# Shaping a minibinder for a pentapeptide repeat protein

A phenylalanine sits on a strand of the target, a pentapeptide repeat-containing protein from Mycobacteriales, amid a hydrophobic patch that faces a 73-residue minibinder. All structures and effects described here come from computation, not from experiment.

Target: MARELDDLPYARYLTAFDSVNFRRARLREVSFVDCVLRDCDFAEAALTEITVPGSALVRLSLRNARVTKVDLRGATALDITDGLDSLRGATITSPQLMDLAPGFARSIGLTVRD

Starting binder: PELSEEELERELEREMAERADPDDPEAVQAFFHAFLNRQPEAGRASAGDVLYAFAAVLERLGKAEDFGFRLRR

This is the structural model for those sequences.
């Protein structure tokens, strides 16, 4: 049975980030806890010591972002539409790697046919 | 012109008090998204700066648990 709204542990309204322009943002030593970030643009952002426990990251752009000590293992979804090479400074799980594999394959020109 | 951290927090507090009923979660969310996106478009602050400002304001109001963006210090 679906939970009633008053059963939620936090205000669900300040955990959704839809189509936010995070270009050139500088984020350091912060967490996105139980958030949904959808269609957000982190182009050229500087992201340092970030965690994302319980957060869904859907259709994010990381083009030319600088990523240092970012731990994405807590993400419940990890969907990077652009800028996968920016993940150079991040930590992910094996299942997350499998989810990202088609994007990595495309980035190096690998053709995958079944 | 770019806002200082203090100016951004004051502007946020002022607009939230004028435009968002604190007892109406949908109004707070709508205000949050509009304010967050308007600052970079106007060249006044990055969206990142706004998140830090929201966290600070909400902490002062005893509502830090309502925000998914958490300072780790």
């Amino acid at each position: 049975m679906a939970r009633e709204l008053d059963d939620l542990p936090y205000a669900r309204y300040l955990t959704a980030f839809d189509s936010v322009n995070f270009r050139r943002a500088r984020l350091r030593e912060v967490s996105f806890v139980d958030c949904v970030l959808r269609d957000c643009d982190f182009a050229e952002a500087a992201l340092t010591e970030i965690t994302v426990p319980g957060s869904a990251l859907v259709r994010l752009s990381l083009r030319n972002a600088r990523v240092t000590k970012v731990d994405l293992r807590g993400a419940t979804a990890l969907d990077i539409t652009d800028g996968l090479d920016s993940l150079r400074g991040a930590t992910i799980t094996s299942p997350q790697l499998m989810d990202l594999a088609p994007g990595f394959a495309r980035s190096i020109g690998l053709t995958v046919r079944d | 012109p770019e806002l200082s951290e203090e100016e951004l927090e004051r502007e946020l507090e002022r607009e939230m008090a004028e435009r968002a009923d604190p007892d109406d979660p949908e109004a707070v969310q709508a205000f949050f998204h509009a304010f967050l996106n308007r600052q970079p478009e106007a060249g006044r602050a990055s969206a990142g700066d706004v998140l830090y400002a929201f966290a600070a304001v909400l902490e002062r109001l005893g509502k830090a648990e309502d925000f998914g963006f958490r300072l780790r210090r």

That residue is target Phe17. The binder's second and third helices cover the patch, while its strand pairs with the target's backbone. Each round changes the template, meaning the best design so far.

## Round 1

What do Phe32Leu, Arg70Lys and Leu71Ile do to the interaction with the target? They are predicted to loosen it. On helix 2, Phe32 rests against target Leu14 and Phe17, which the smaller leucine no longer holds. On the strand, Lys70 keeps its backbone hydrogen bond but leaves target Val33, while Ile71 gains target Val30.

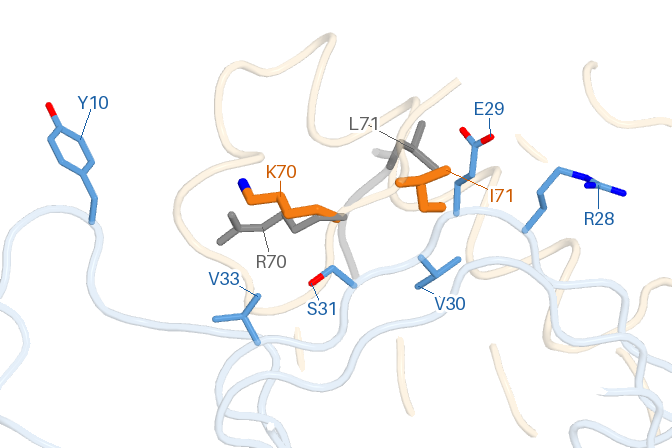
Arg70Lys and Leu71Ile near target Val30, Ser31 and Val33, with old side chains gray, new ones orange and target residues blue. The close-ups each come from a single predicted structure, whose polar contacts are dashed; the text follows the consensus of the predictions, so the two can differ.

## Round 2

Do Ser46Asp and Gly68Pro make this a weaker binder? Yes, much weaker in the prediction. Both lie in loops. Asp46 gains a salt bridge to target Arg26, and Pro68 meets target Leu14, Thr15 and Cys35. Proline has no amide hydrogen, however, and glycine's backbone bond to target Leu14 disappears. Binder Phe32 also loses target Phe17.

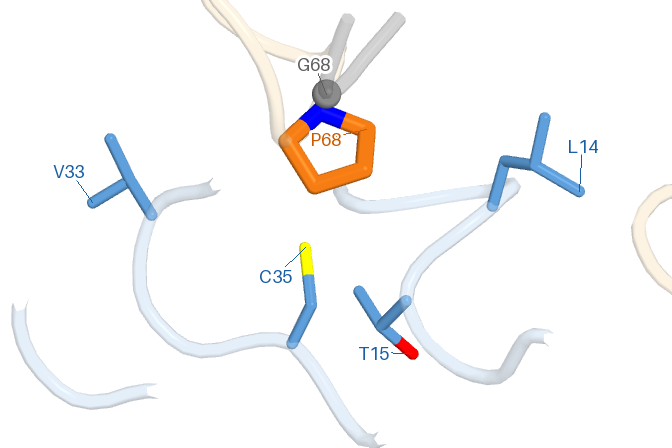
Gly68Pro beside target Leu14, Thr15, Val33 and Cys35.

## Round 3

Is the Ser46Asp, Ala47Gly, Ala55Leu variant going to bind worse? No, it is expected to bind better, and it becomes the template. Asp46 settles against target Ala25, and binder Arg72 gains target Thr51. On helix 3, Gly47 largely gives up target Phe22, and Leu55 makes no lasting contact. These shifts do not clearly explain the gain.

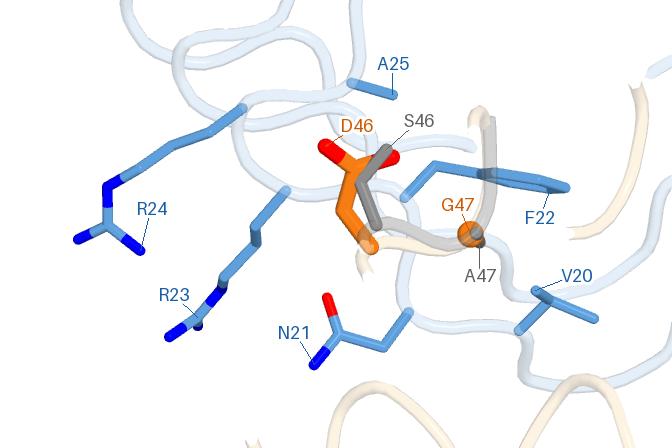
Ala47Gly and Ser46Asp near target Phe22 and Ala25.

## Round 4

Do Gly68Pro and Leu71Ile impair binding? Yes, predicted binding is badly impaired. Proline again trades the backbone bond to target Leu14 for contact with target Leu14, Thr15 and Cys35, while Ile71 only grazes the surface. Binder Val28 and Gln29 also lose links to target Leu14, which may add to the cost.

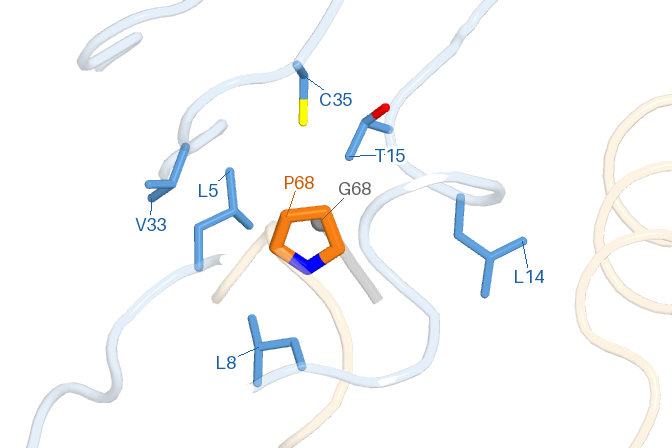
Gly68Pro among target Leu14, Thr15, Val33 and Cys35.

## Round 5

How do Asp66Leu, Phe69Tyr and Arg72Phe affect the interaction? They loosen the modelled interaction greatly. On the strand, Tyr69 adds a hydroxyl in hydrophobic surroundings and leaves target Leu27 for Leu14 and Phe17. Leu66 bonds to the backbone of target Tyr13, and binder Gly68 switches there from target Leu14, suggesting a displaced loop. Phe72 loses arginine's hydrogen bond to target Glu49.

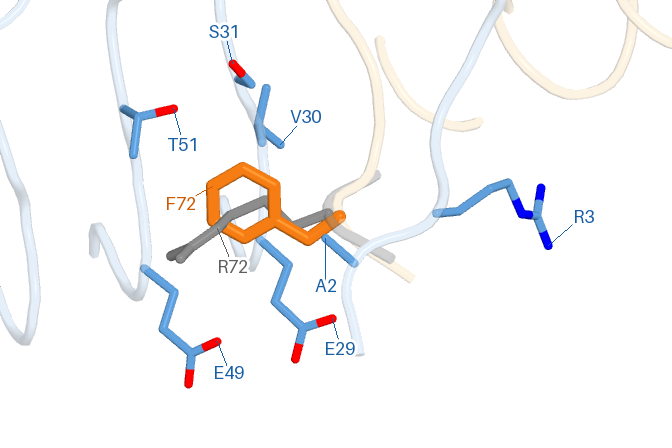
Arg72Phe near target Glu29, Glu49 and Thr51.

## Round 6

Do Phe32Val, Leu51Thr and Leu58Phe weaken the binder? Yes, predicted binding is far weaker, with no reliable placement on the target. In the template, Leu51 on helix 3 nestles among target Phe17, Phe22 and Phe32, while binder Phe32 and Leu58 touch target Leu14. Smaller or more polar side chains probably cover this patch poorly.

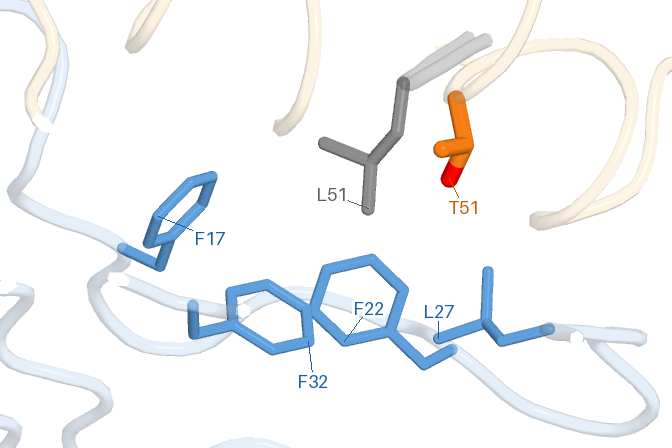
Leu51Thr laid onto the template's pose, with target Phe17, Phe22 and Phe32.

## Round 7

Will the Asp46Phe, Leu51Gln, Gly68Asn variant bind worse? Yes, far worse by computation, and its pose is too uncertain to read. Glutamine puts a polar amide where leucine met aromatic rings, a plausible cost. The changes at 46, beside target Ala25, and at the backbone-pairing glycine could also contribute.

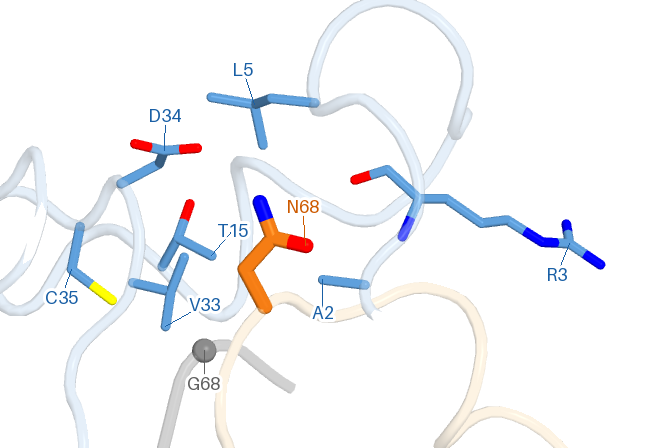
Gly68Asn near target Thr15, Val33 and Cys35.

## Round 8

Do Glu65Asp, Phe67Tyr and Arg72Phe harm binding? Yes, the predicted harm is large. In the loop before the strand, Phe67 leans on target Leu14, whereas Tyr67 and Asp65 merely brush the target. Phe72 keeps the backbone pairing with target Glu29, but its ring cannot donate a hydrogen bond to target Glu49, and it loses target Thr51.

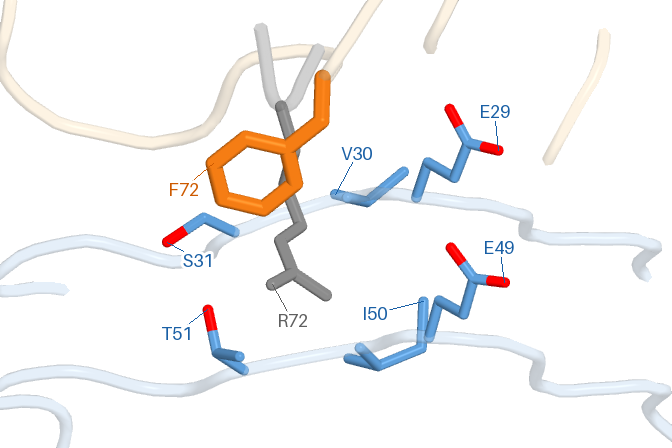
Arg72Phe beside target Glu29, Val30, Ser31 and Glu49.

## Round 9

What do Pro25Met and Glu65Met do to the interaction? They loosen it sharply in the model, leaving no trustworthy pose. Pro25 lies against target Tyr10 and Tyr13, while Glu65 has no stable partner. Proline suits both aromatic faces and the start of a helix, so its loss from helix 2 is the likelier cause.

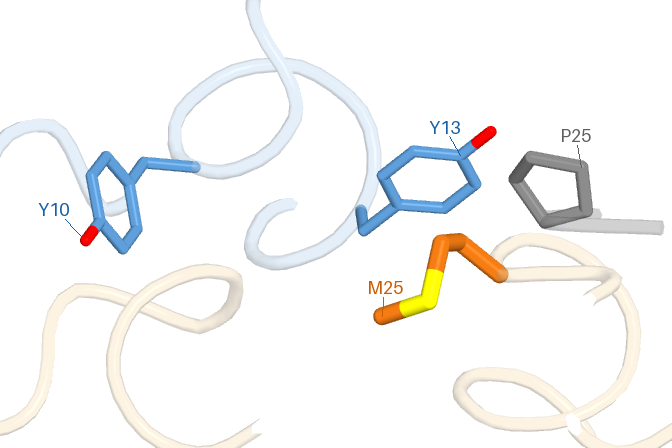
Pro25Met with target Tyr10 and Tyr13.

## Round 10

Do Leu58Ala, Glu65Arg and Phe67Leu make a weaker binder? Yes, it is predicted to be weaker. Ala58 is too short to keep leucine's contact with target Leu14, Leu67 touches target Tyr13 and Leu14, and Arg65 finds no partner. Nearby, binder Gly68 switches its bond from target Leu14 to Tyr13, and binder Phe69 loses target Leu27 and Val30.

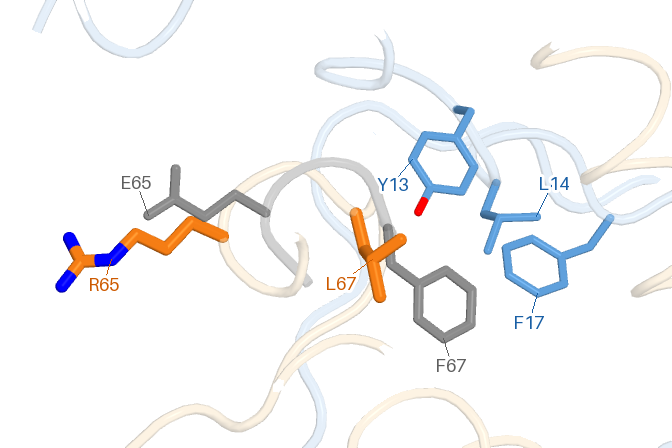
Phe67Leu and Glu65Arg near target Tyr13, Leu14 and Phe17.

## Round 11

Is the Leu51Asp, Phe69Arg variant going to bind worse? Yes, it is expected to bind far worse, and no dependable complex emerges. Leu51 and Phe69 together cover target Phe17, Phe22, Leu27, Val30 and Phe32. Burying charges there would strip them of water with little in return, which probably explains the drop.

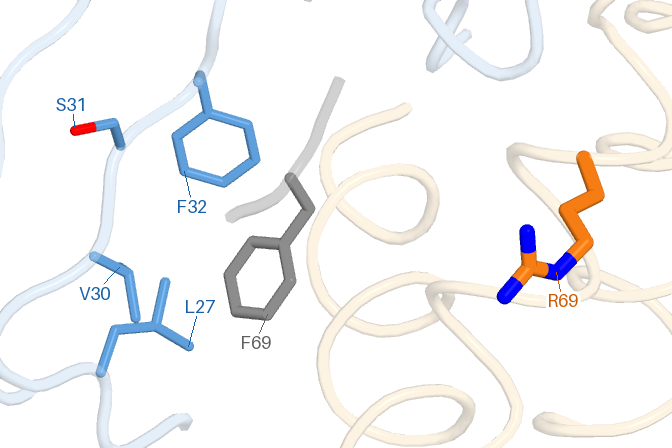
Phe69Arg laid onto the template's pose, with target Leu27, Val30 and Phe32.

## Round 12

Do Pro40Val and Gly68Pro impair binding? No, they improve predicted binding, and both join the template. Val40 keeps the contact with target Asn21, while His33 and Asn37, also on helix 2, gain hydrogen bonds to the target's backbone. Pro68 still forfeits the bond to target Leu14, but now reaches target Phe17, unlike in rounds 2 and 4. Valine may let the helix settle in a way that suits Pro68, though neither change is tested alone.

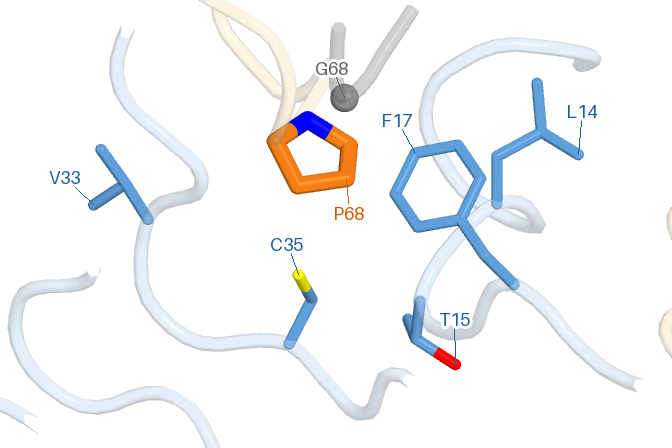
Gly68Pro with target Leu14, Phe17, Val33 and Cys35.

## Round 13

How do Arg19Lys, Gln29Glu and Arg72Gln affect the interaction? The computed interaction becomes much looser. Loop position 19 stays off the target, and Glu29 keeps most of glutamine's contacts. The shorter, neutral Gln72 retains target Glu29 but loses Val30, Glu49 and Thr51. Binder Leu51 also slips from target Phe17 and Phe22.

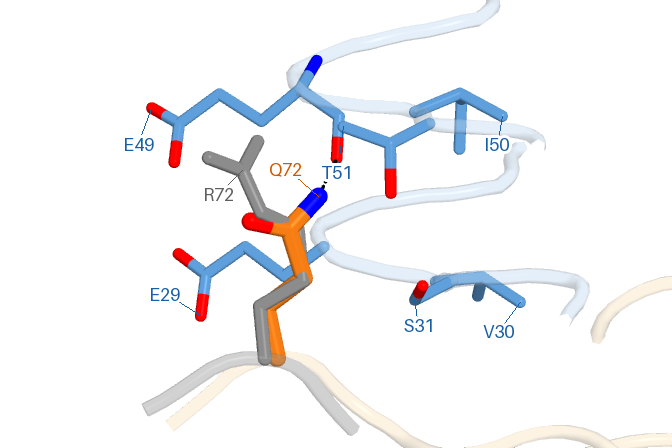
Arg72Gln near target Glu29, Val30, Glu49 and Thr51.

## Round 14

Do Asp23Gln and Phe32Lys weaken the binder? Yes, predicted binding is much weaker. Loop position 23 has no lasting contact either way. Lys32 bonds to the backbone of target Tyr13 and Ala16, but both it and binder Pro68 lose target Phe17. Polar bonds seem a poor substitute for aromatic packing here.

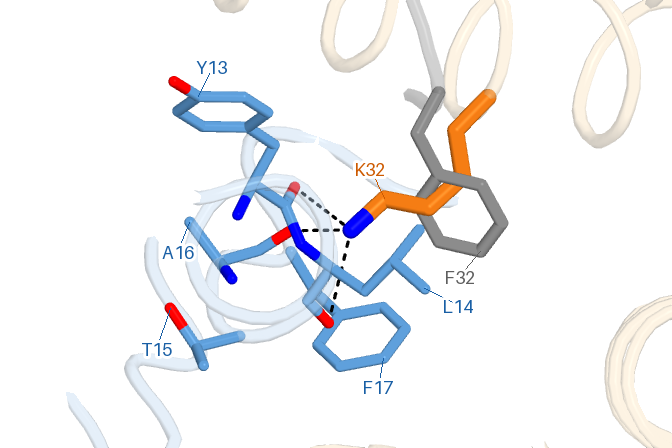
Phe32Lys beside target Tyr13, Leu14, Ala16 and Phe17.

## Round 15

Will the Asp23Tyr, Asp66Glu variant bind worse? Yes, far worse in the prediction. Yet Tyr23 stays clear of the target, and Glu66 touches target Ala11 just as aspartate does. The contacts do not explain this result.

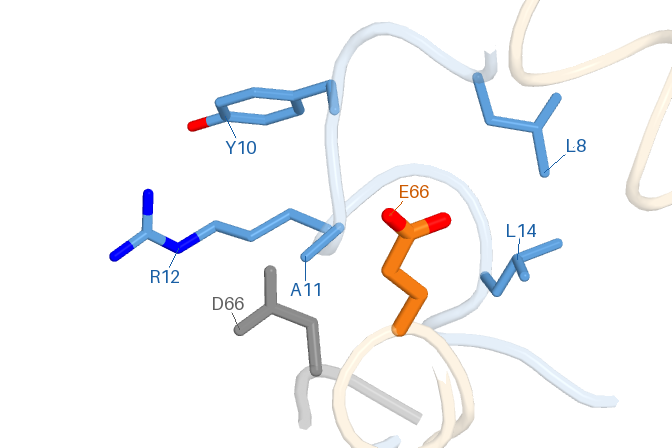
Asp66Glu near target Tyr10, Ala11 and Arg12.

## Round 16

Do Phe31Tyr, Glu41Met and Gly48Pro impair binding? Yes, modelled binding suffers severely, and the binder's position becomes uncertain. On the template's helix 2, Phe31 meets target Tyr10 and Glu41 skims target Asn21. Gly48 lies close to target Phe22 and Leu27, where proline could crowd the interface or distort helix 3.

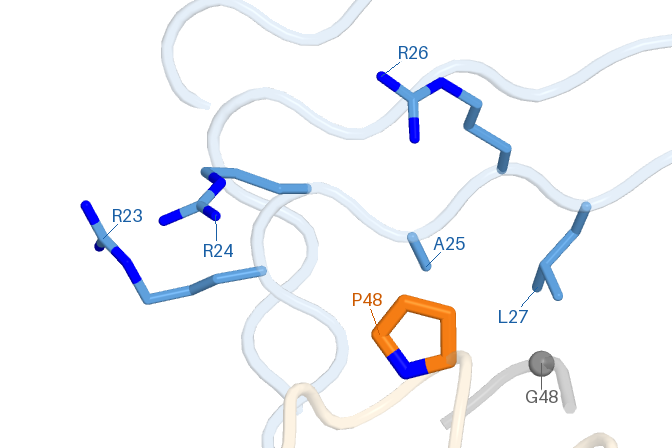
Gly48Pro near target Ala25, Arg26 and Leu27.

## Round 17

What do Met16Val, Phe32Leu and Phe67Tyr do to the interaction? They are predicted to loosen it greatly. On helix 1, Val16 keeps target Leu5 but loses Tyr10. Leu32 again misses target Phe17, while Tyr67 this time holds target Leu14. Binder Arg72 also loses its bond to target Glu49, so several losses may add up.

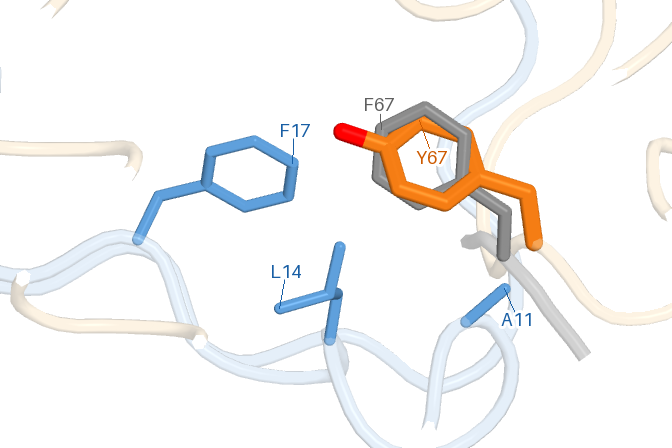
Phe67Tyr with target Ala11, Leu14 and Phe17.

## Round 18

Do Tyr52Gln, Pro68Phe and Leu71Ser make a weaker binder? Yes, far weaker by computation, and the pose moves. On helix 3, Gln52 gives up tyrosine's hold on target Leu27, Arg28 and Val30. Bulky Phe68 leaves proline's site for target Ala11, and Ser71 only grazes target Leu8. Binder Leu51 and Phe69 also lose hydrophobic contacts.

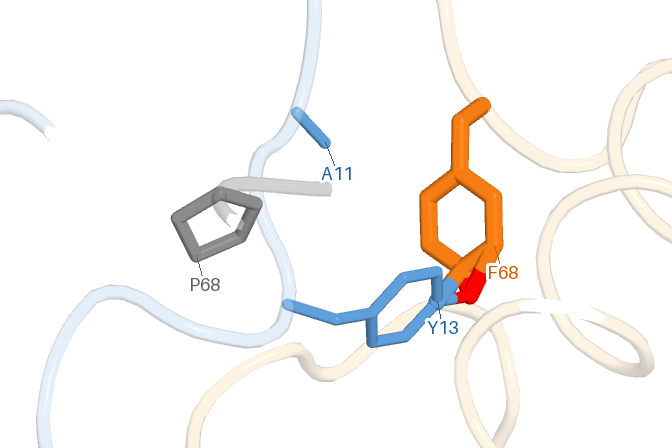
Pro68Phe near target Ala11 and Tyr13, with the old binder laid onto the new pose.

## Round 19

Is the Met16Leu, Val28Leu, Leu61Ala variant going to bind worse? Yes, it is expected to bind far worse. Leu16 and, on helix 3, Ala61 both let go of target Leu5. On helix 2, Leu28 exchanges target Tyr10 and Tyr13 for Leu14. Together they appear to uncover the target's helical N-terminal region.

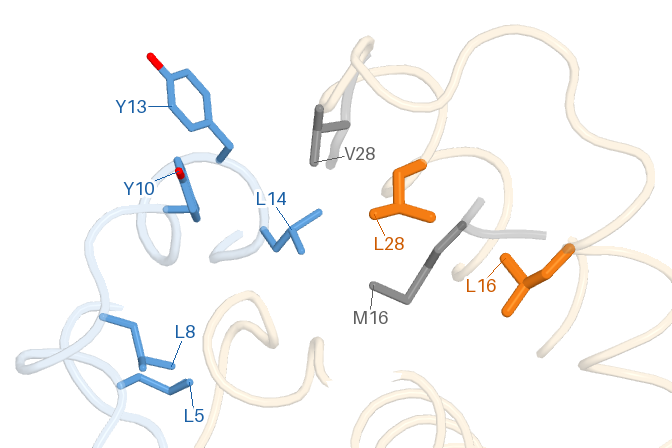
Val28Leu and Met16Leu among target Leu5, Tyr10, Tyr13 and Leu14.

## The resulting design

The best design is the template from round 12, carrying Pro40Val, Ser46Asp, Ala47Gly, Ala55Leu and Gly68Pro. It is predicted to bind far better than the start, with a confidently modelled interface.

Final binder: PELSEEELERELEREMAERADPDDPEAVQAFFHAFLNRQVEAGRADGGDVLYAFLAVLERLGKAEDFPFRLRR

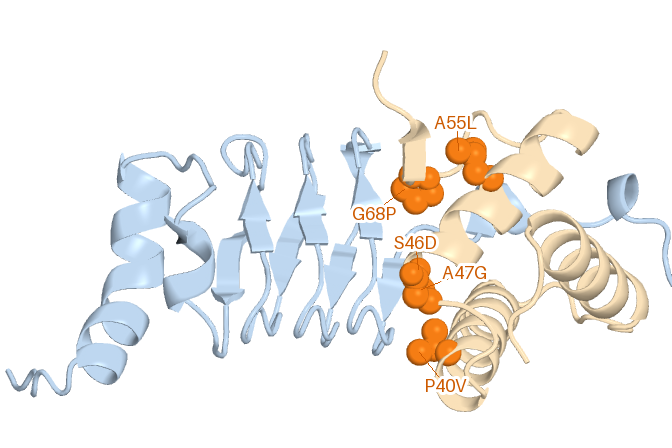
The final complex, with the target pale blue, the binder pale orange and changed side chains as orange spheres.

## What this target wants

The predictions favor a hydrophobic core over target Leu14, Phe17, Phe22, Leu27, Val30 and Phe32, built from phenylalanine at binder positions 32, 67 and 69, leucine at 51 and tyrosine at 52. Binder Met16, Pro25, Val28 and Leu61 extend that cover to target Leu5, Tyr10 and Tyr13.

At the rim, they favor hydrogen bonds from binder Gln29, His33 and Asn37 to the target's backbone, backbone pairing through positions 68, 70 and 72, and an arginine at 72 that reaches target Glu49. Proline at 68 is favored only in the design that also has Val40.

Since changes come in groups, each position's share remains an inference. Overall, the predictions favor keeping charged and polar replacements out of the core, and avoiding a smaller side chain at binder position 32 or the loss of binder Arg72.